Q: The target is the N-acyl-L-homoserine lactone synthetase from Phaeobacter, an enzyme that makes a bacterial signalling molecule, and the sequence may be one domain of it. The binder is an 89-residue minibinder. How does the starting design sit?
Target sequence: MNVPLDIDYRTTCIGRADFDVDLYHQSLALRKRVLVDQFKWPLVTLGDLESDQYDTLFAHHIVATKDGCAIGTIRLLPCSHHLFGSTYMILDAHRGRLPGMPADLLEAEITDPGSWEASRLAICSSIPKEQRNLVLSGLVQSASEHIRANGGNRMLGLMRPVFIRILNNLGFSVSQMGPTRIQADGAICVINYDL
Starting binder sequence: MFFDFFIFFFIFILFSKGKNKKDKKKKARLIYIELHNLDRLFKTYMKINADNFTKEELKRIKKEYKKSLKKFFDEYKKLAKEVKEEEKK

Structure prediction before any mutation:
Amino acid sequence: MNVPLDIDYRTTCIGRADFDVDLYHQSLALRKRVLVDQFKWPLVTLGDLESDQYDTLFAHHIVATKDGCAIGTIRLLPCSHHLFGSTYMILDAHRGRLPGMPADLLEAEITDPGSWEASRLAICSSIPKEQRNLVLSGLVQSASEHIRANGGNRMLGLMRPVFIRILNNLGFSVSQMGPTRIQADGAICVINYDL
Amino acid sequence: MFFDFFIFFFIFILFSKGKNKKDKKKKARLIYIELHNLDRLFKTYMKINADNFTKEELKRIKKEYKKSLKKFFDEYKKLAKEVKEEEKK
Repeated sequence: MNVPLDIDYRTTCIGRADFDVDLYHQSLALRKRVLVDQFKWPLVTLGDLESDQYDTLFAHHIVATKDGCAIGTIRLLPCSHHLFGSTYMILDAHRGRLPGMPADLLEAEITDPGSWEASRLAICSSIPKEQRNLVLSGLVQSASEHIRANGGNRMLGLMRPVFIRILNNLGFSVSQMGPTRIQADGAICVINYDL
Repeated sequence: MFFDFFIFFFIFILFSKGKNKKDKKKKARLIYIELHNLDRLFKTYMKINADNFTKEELKRIKKEYKKSLKKFFDEYKKLAKEVKEEEKK
């Protein structure tokens, strides 16, 4: 049985006593390199870092590292999150509050503490595809474990519909939750994973 | 309201793991980025409440935000100076 022993999955959160400054900084740098430099997403950056308004005290960042260097990251935010009238990215977009994002993404609003949003998935493009799939699996599994450890039972993401097939092929029973919407960069929908 | 949130946020970043000099520069940069993120949240708050408040109320809310931000930066400078002085011991 092969176990990728050289990849470490760690979680950090600004609002917790064990917040890891270096790990978080690396996650923001990886987000910039992958989502902005490679994928050309029109995101706000500050130098070599990508961060947005959902990087609050309550966001949890899971970071895959190899030899201490970030190669993958995913952000988790409970769907019960709210701060100054903002909630989480999917619900704020659903409510028509995010320019450049489609509204009406959910059949019903989700605000319970058992549901968590996963966002800002970024995996280093310089590693082979098979290793990227292992990192994706590890991030989803680490996110699931983190959510369960915090009393949660559901993960939501806003993704291209093709990700349903990708995640199912990796062994995660993901389904569509809500309508497909068209934006300038193609189709998106809310994806659901019951834990 | 805003001032308490700034202080709470500041405390968690400043007293976090990573006590070497490289991490101090990362902390300062992260504080700057998180303040930029807070500015985006404030703009959203003003948009959400644009129809719920009079022009005068919106002006007062904006003034209170600016006052809180200034108060936070004044406290941040004070704390940064104290950290430098403690390092000399």

A: Two binder helices do most of the work. In helix 1, Phe2 and Phe5 reach the target's Phe84, while Phe8, Phe9 and Phe12 cover its Leu57 and Ile14. Helix 2 runs from the target's Asp22 and His25, past Leu46 and Leu49, to Asp52, Gln53 and Phe84. The structures and the verdicts on binding are all computed; none has been measured.

Q: Take Phe9 to His with Tyr45 to Val. Phe9, in helix 1, lies against the target's Ile14, Thr56 and Leu57; Tyr45, in helix 2, covers Phe84. What happens?

A: This candidate is predicted to bind more weakly, so the starting design remains the best. His9 gains a hydrogen bond to the backbone of Leu57 but loses Ile14. Val45 still meets Phe84, while the binder's Leu41 lets go of Gln53, Leu83 and Phe84. A likely reason is that histidine is more polar than phenylalanine, which suits an oily patch less.

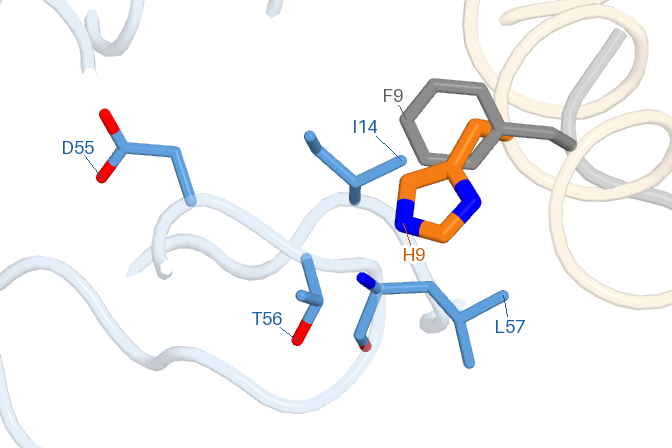
Phe9 to His, with the target's Ile14, Asp55, Thr56 and Leu57 (old side chain gray, new one orange, target blue). The close-ups each come from a single predicted structure, whose polar contacts are dashed; the text follows the consensus of the predictions, so the two can differ.

Q: Next, three replacements: Phe5 to Met, Ile33 to Lys and Glu34 to Arg. Phe5 touches the target's Leu83 and Phe84, Ile33 sits on Leu46 and Leu49, and Glu34 meets Ile14 and hydrogen-bonds to Tyr24.

A: Predicted affinity decreases sharply, and the candidate is dropped. The model does not settle on a reliable placement for the binder, so the new contacts cannot be read. Lysine probably fits badly where isoleucine met two leucines, because it brings a charge to an oily spot, but the three replacements cannot be separated.

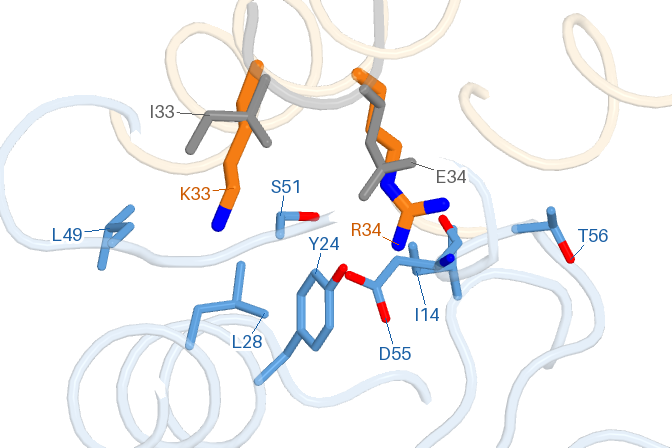
Glu34 to Arg and Ile33 to Lys, laid onto the earlier design's pose, with the target's Ile14, Tyr24, Leu28, Leu49, Ser51, Asp55 and Thr56.

Q: What about Phe5 to Tyr with Lys26 to Gln? Lys26, in helix 2, forms a salt bridge with the target's Asp22 and lies against His25.

A: The modelled interface improves, and both replacements are carried forward. Tyr5 keeps Leu83 and Phe84, adds Leu57, and hydrogen-bonds to Leu57's backbone. Gln26 exchanges the salt bridge for a hydrogen bond to Asp22 and stays on His25. Tyrosine plausibly helps by keeping the aromatic ring while adding a polar group, though the pair was only tested together.

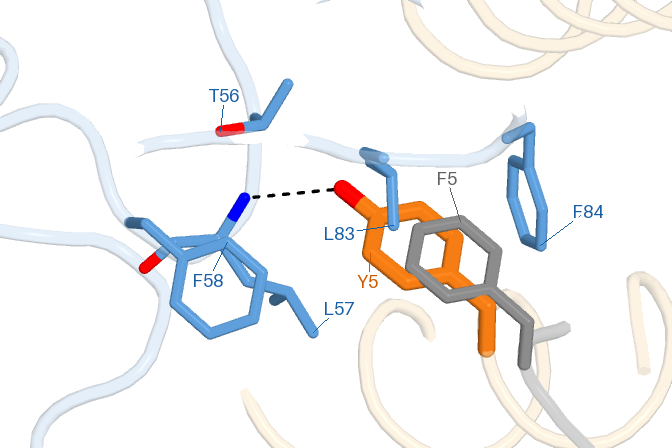
Phe5 to Tyr, with the target's Thr56, Leu57, Phe58, Leu83 and Phe84.

Q: Now Phe2 to His, Phe12 to Leu and Ile13 to Tyr, all in helix 1. Phe2 covers the target's Phe84, Phe12 spans Ile14, Gly15 and Arg16, and Ile13 only grazes Ile14 and Phe19.

A: This one is predicted to weaken binding severely, and the best design so far stands. Tyr13 gains Ile14, Gly15 and Leu57, plus hydrogen bonds to the backbone of Gly15 and Arg16. Yet His2 and Leu12 hold nothing steadily, and Tyr5 loses its hydrogen bond along with Leu83 and Phe84. Leucine is smaller than phenylalanine and may cover the Ile14 stretch less well.

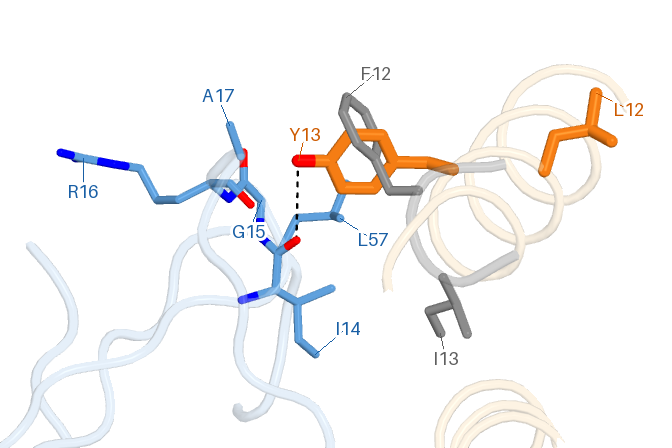
Phe12 to Leu and Ile13 to Tyr, with the old binder laid onto the new pose and the target's Ile14, Gly15, Arg16, Ala17 and Leu57.

Q: Suppose Gln26 becomes Phe and Tyr32, which rests on the target's Leu46, becomes Ile.

A: The candidate is predicted to bind more weakly and is not kept. Phe26 still lies against Asp22 and His25, but the hydrogen bond to Asp22 is gone. Ile32 stays on Leu46, while the binder's Leu30 leaves His25. The probable cost is at position 26, since phenylalanine's side chain cannot hydrogen-bond to the acid.

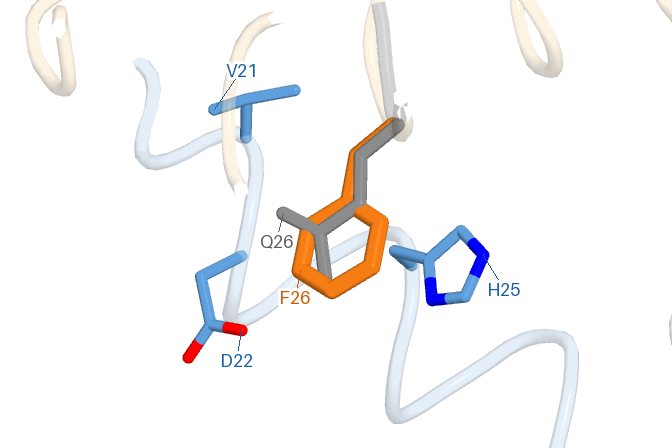
Gln26 to Phe, with the target's Val21, Asp22 and His25.

Q: Then Phe6 to Ile, Phe9 to Leu and Arg29 to Asp. Phe6 has no steady target contact; Arg29, in helix 2, forms a salt bridge with the target's Asp48 and touches Leu49.

A: Binding is predicted to strengthen, and all three replacements are carried forward. Asp29 gives up Asp48 but hydrogen-bonds to His25. Leu9 keeps Leu57 and loses Ile14 and Thr56, while the binder's Leu30 picks up Phe19 and Val21. Ile6 still touches nothing. An acid beside a histidine is a sensible polar match, but the credit cannot be divided.

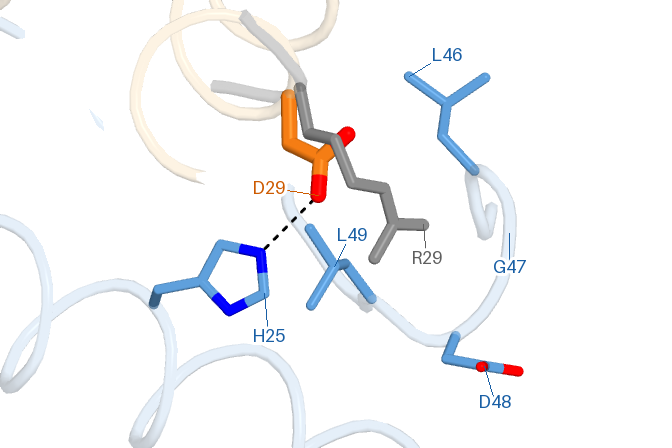
Arg29 to Asp, with the target's His25, Leu46, Gly47, Asp48 and Leu49.

Q: Consider Leu30 to Ile with Ile48 to Tyr. Leu30 reaches the target's Phe19, Val21, Tyr24 and His25; Ile48, further along helix 2, lies on Gly85 and Arg97.

A: Predicted affinity is essentially unchanged, and the best design so far is kept. Ile30 holds Tyr24 and His25 but loses Phe19 and Val21, and Tyr48 keeps only Arg97. Leucine and isoleucine are equally oily and equal in size, which may be why the first swap is tolerated.

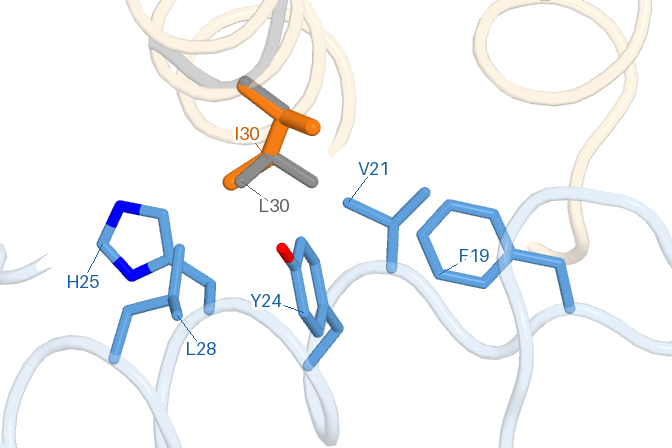
Leu30 to Ile, with the target's Phe19, Val21, Tyr24, His25 and Leu28.

Q: And Gln26 to Tyr with Glu34 to Gln? In the current best, Glu34 lies against the target's Ile14.

A: No real change is predicted, so nothing is carried forward. Tyr26 loses the hydrogen bond to Asp22 but covers Val21, Asp22 and His25. Gln34 leaves Ile14 and hydrogen-bonds to the backbone of Asp55. Each position seems to trade one useful contact for another.

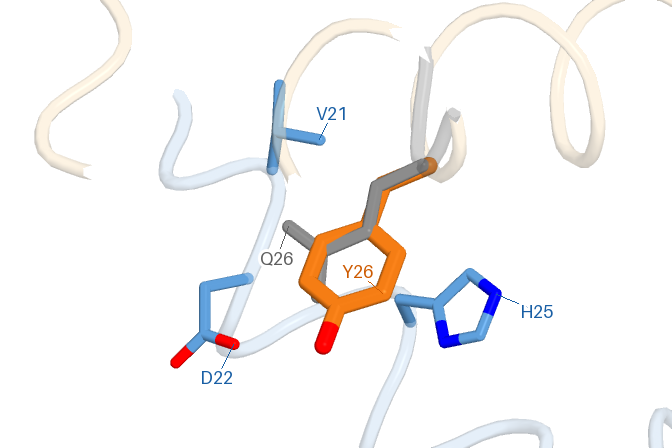
Gln26 to Tyr, with the target's Val21, Asp22 and His25.

Q: Try Asn20 to Lys, Ile33 to Tyr and Ile48 to Tyr. Asn20, in the loop between the helices, only grazes the target's Asp22.

A: The modelled interface deteriorates, and the candidate is set aside. That is surprising, because Tyr33 gains hydrogen bonds to the backbone of Val44, Leu46 and Ser51 and touches more residues than Ile33 did. Lys20 finds no steady partner, and Leu30 loses Phe19. The contacts do not explain the result; tyrosine's extra bulk at position 33 is one possibility.

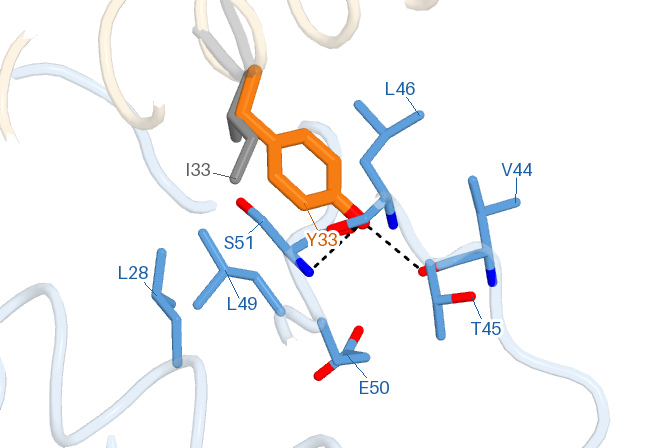
Ile33 to Tyr, with the target's Leu28, Val44, Thr45, Leu46, Leu49, Glu50 and Ser51.

Q: Next come Tyr45 to Phe, facing the target's Phe84, and Ser68 to Gly, in helix 3 and away from the target.

A: This candidate is predicted to bind more tightly, and both replacements are carried forward. Phe45 covers Phe84 just as Tyr45 did, and Gly68 still touches nothing, so the listed contacts do not account for the gain. Losing tyrosine's polar group beside an oily ring may help, but glycine's share is unknown.

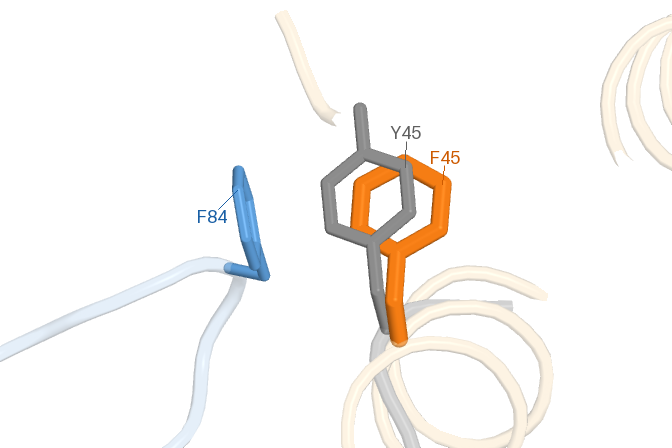
Tyr45 to Phe, with the target's Phe84.

Q: How about Ile13 to Leu, Tyr32 to Ala and His36 to Gln? Tyr32 and His36 both rest on the target's Leu46.

A: Predicted affinity decreases, leaving the best design so far in place. Leu13 settles on Ile14 and Phe19, and the binder's Lys22 gains a salt bridge with Asp22. Against that, Ala32 and Gln36 hardly reach Leu46, and Ser16 loses its hydrogen bond to the backbone of Phe19. Glutamine lacks histidine's aromatic ring, which may leave Leu46 less well covered.

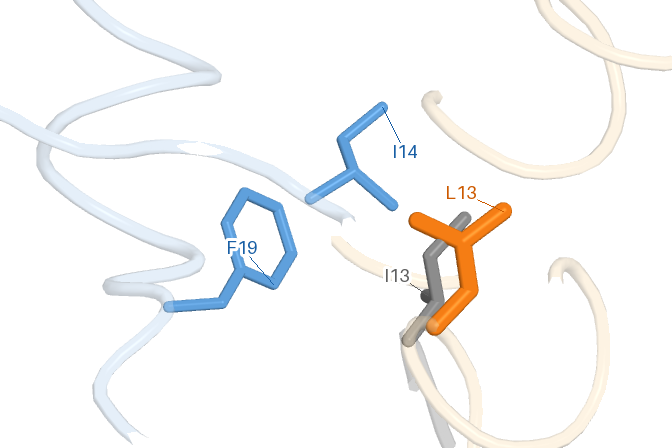
Ile13 to Leu, with the target's Ile14 and Phe19.

Q: What if Tyr32 to Ala is paired with Ile48 to Tyr instead?

A: The prediction is about level with the best design so far, which stays. Ala32 again nearly loses Leu46, Tyr48 keeps Arg97 but not Gly85, and the binder's Leu41 drops Leu83 and Phe84. The contacts do not show why these losses cost so little. Tyrosine's large ring at position 32 may simply not be essential.

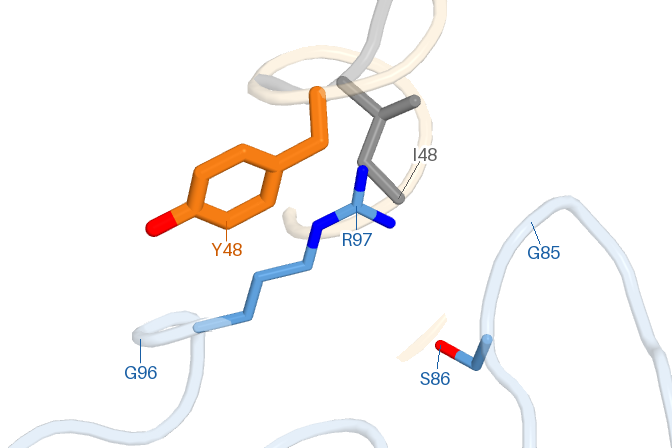
Ile48 to Tyr, with the target's Gly85, Ser86, Gly96 and Arg97.

Q: Now Tyr5 to Glu and Arg40 to Trp. Arg40, in helix 2, lies on the target's Val44 and Asp52 and hydrogen-bonds to the backbone of Ser51.

A: Binding is predicted to weaken greatly, and neither replacement is kept. Glu5 still touches Leu57 and Leu83 but loses Phe84 and the hydrogen bond to Leu57's backbone. Trp40 abandons all of Arg40's contacts for Gln53. Tryptophan has no positive charge to set beside Asp52, a plausible part of the loss.

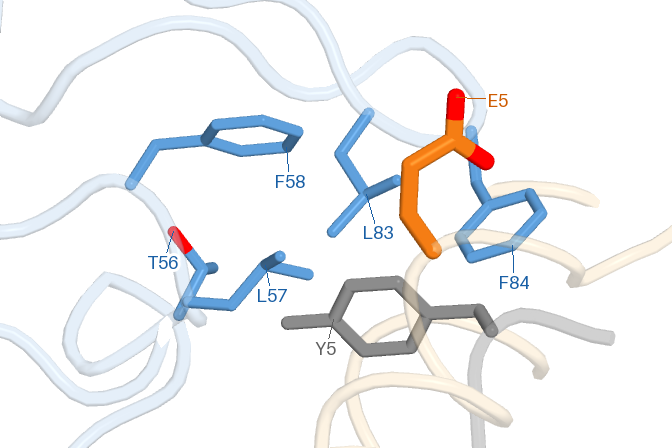
Tyr5 to Glu, with the target's Thr56, Leu57, Phe58, Leu83 and Phe84.

Q: Take Ser16 to Tyr with Glu34 to Met. Ser16, in the loop after helix 1, hydrogen-bonds to the backbone of the target's Phe19.

A: The candidate is predicted to bind far more weakly and is rejected. Tyr16 gives up that hydrogen bond and lies on Val21, and the binder's Phe12 leaves Gly15 and Arg16. Met34 stays on Ile14. Tyrosine is much larger than serine and may not fit this loop, though Met34 cannot be cleared.

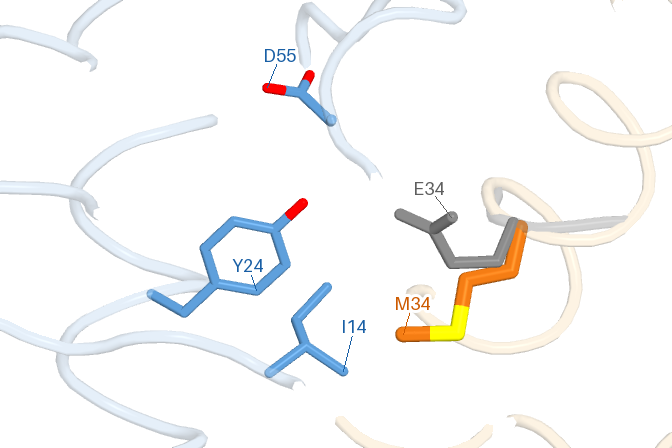
Glu34 to Met, with the target's Ile14, Tyr24 and Asp55.

Q: Then Phe2 to Leu and Asn37 to Met. Asn37 hydrogen-bonds to the target's Ser51 and to the backbone of Asp52, and touches Gln53.

A: The modelled interface deteriorates, so the best design so far is unchanged. Leu2 remains on Phe84. Met37 still lies against Ser51, Asp52 and Gln53, but both hydrogen bonds vanish, and Arg40 loses Ser51 and Asp52. Methionine's oily side chain is probably a poor stand-in for asparagine here.

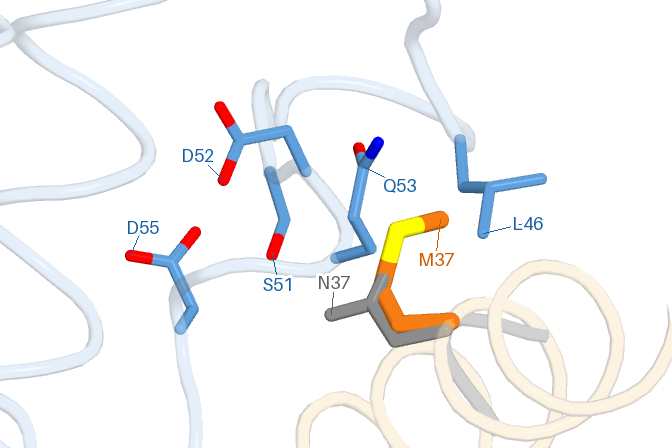
Asn37 to Met, with the target's Leu46, Ser51, Asp52, Gln53 and Asp55.

Q: Consider Asp29 to Phe, Leu38 to Phe and Leu41 to Ala. Leu41 lies on the target's Gln53, Leu83 and Phe84; Leu38 only grazes Phe84.

A: A large loss of affinity is predicted, and none of the three is kept. Phe29 leaves His25 for Leu46 and Leu49, and Phe38 now covers Phe84. Ala41 keeps Phe84 but loses Gln53 and Leu83, and Tyr5 lets go of Phe84. Alanine is probably too small to fill leucine's place, though the other two may contribute.

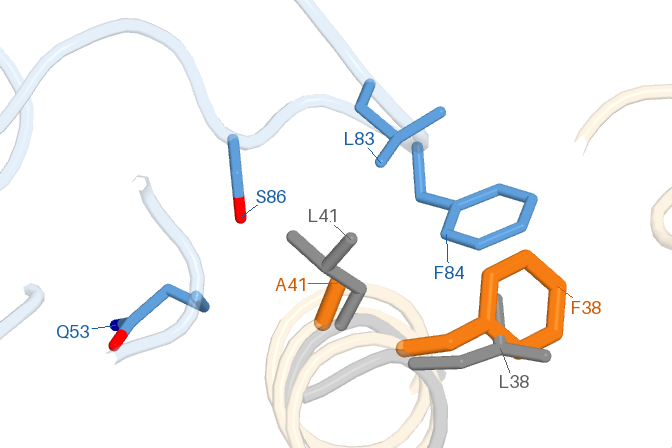
Leu41 to Ala and Leu38 to Phe, with the target's Gln53, Leu83, Phe84 and Ser86.

Q: And Tyr5 to Asn together with Leu30 to Ile?

A: This pair is predicted to bind much more weakly, and it is discarded. Asn5 touches nothing steadily, losing Leu57, Leu83, Phe84 and the hydrogen bond. Ile30 keeps Tyr24 and His25. Since Leu30 to Ile also sat in a pair that changed little, suspicion falls on asparagine, which is smaller than tyrosine and has no aromatic ring.

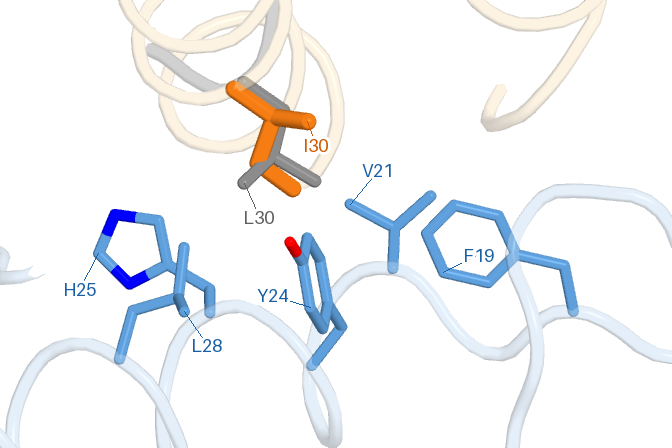
Leu30 to Ile, with the target's Phe19, Val21, Tyr24, His25 and Leu28.

Q: Which design stands at the end?

A: The best overall is the one completed by Tyr45 to Phe and Ser68 to Gly, on top of Phe5 to Tyr, Lys26 to Gln, Phe6 to Ile, Phe9 to Leu and Arg29 to Asp. It is predicted to bind far more tightly than the starting design.
Final binder sequence: MFFDYIIFLFIFILFSKGKNKKDKKQKADLIYIELHNLDRLFKTFMKINADNFTKEELKRIKKEYKKGLKKFFDEYKKLAKEVKEEEKK

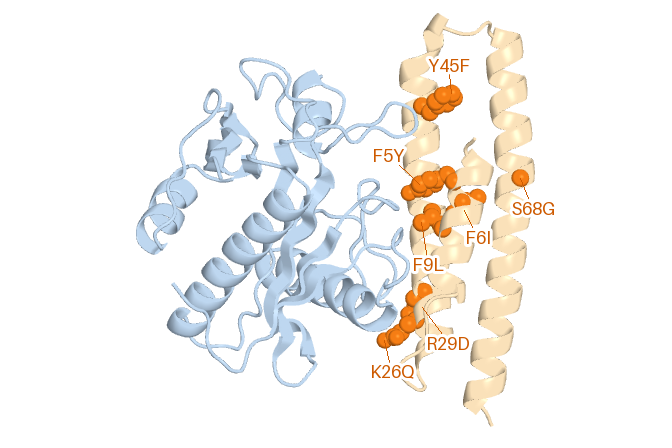
The whole final complex, target pale blue and binder pale orange, with the side chains that differ from the start as orange spheres.

Q: So what does this target want from a binder?

A: The predictions favor an oily, largely aromatic face on helix 1. Position 5 looks best as tyrosine, reaching Leu57, Leu83 and Phe84; methionine, glutamate and asparagine there all appear in candidates with large losses. Keep phenylalanine at 2 and 12, and an oily residue at 9.

On helix 2, position 26 favors a side chain with some polar character near Asp22 and His25: glutamine or tyrosine, rather than phenylalanine. Aspartate at 29 suits His25. Isoleucine at 33 is the safest choice near Leu46 and Leu49, as both lysine and tyrosine came in losing groups. Asn37 and Arg40 serve the polar stretch from Ser51 to Asp52, while Leu41 and Phe45 cover Phe84.

Avoid bulk at Ser16, and avoid shrinking Leu41. Positions 30, 32 and 48 look more forgiving. Most replacements were tested in groups, so these are leanings rather than rules.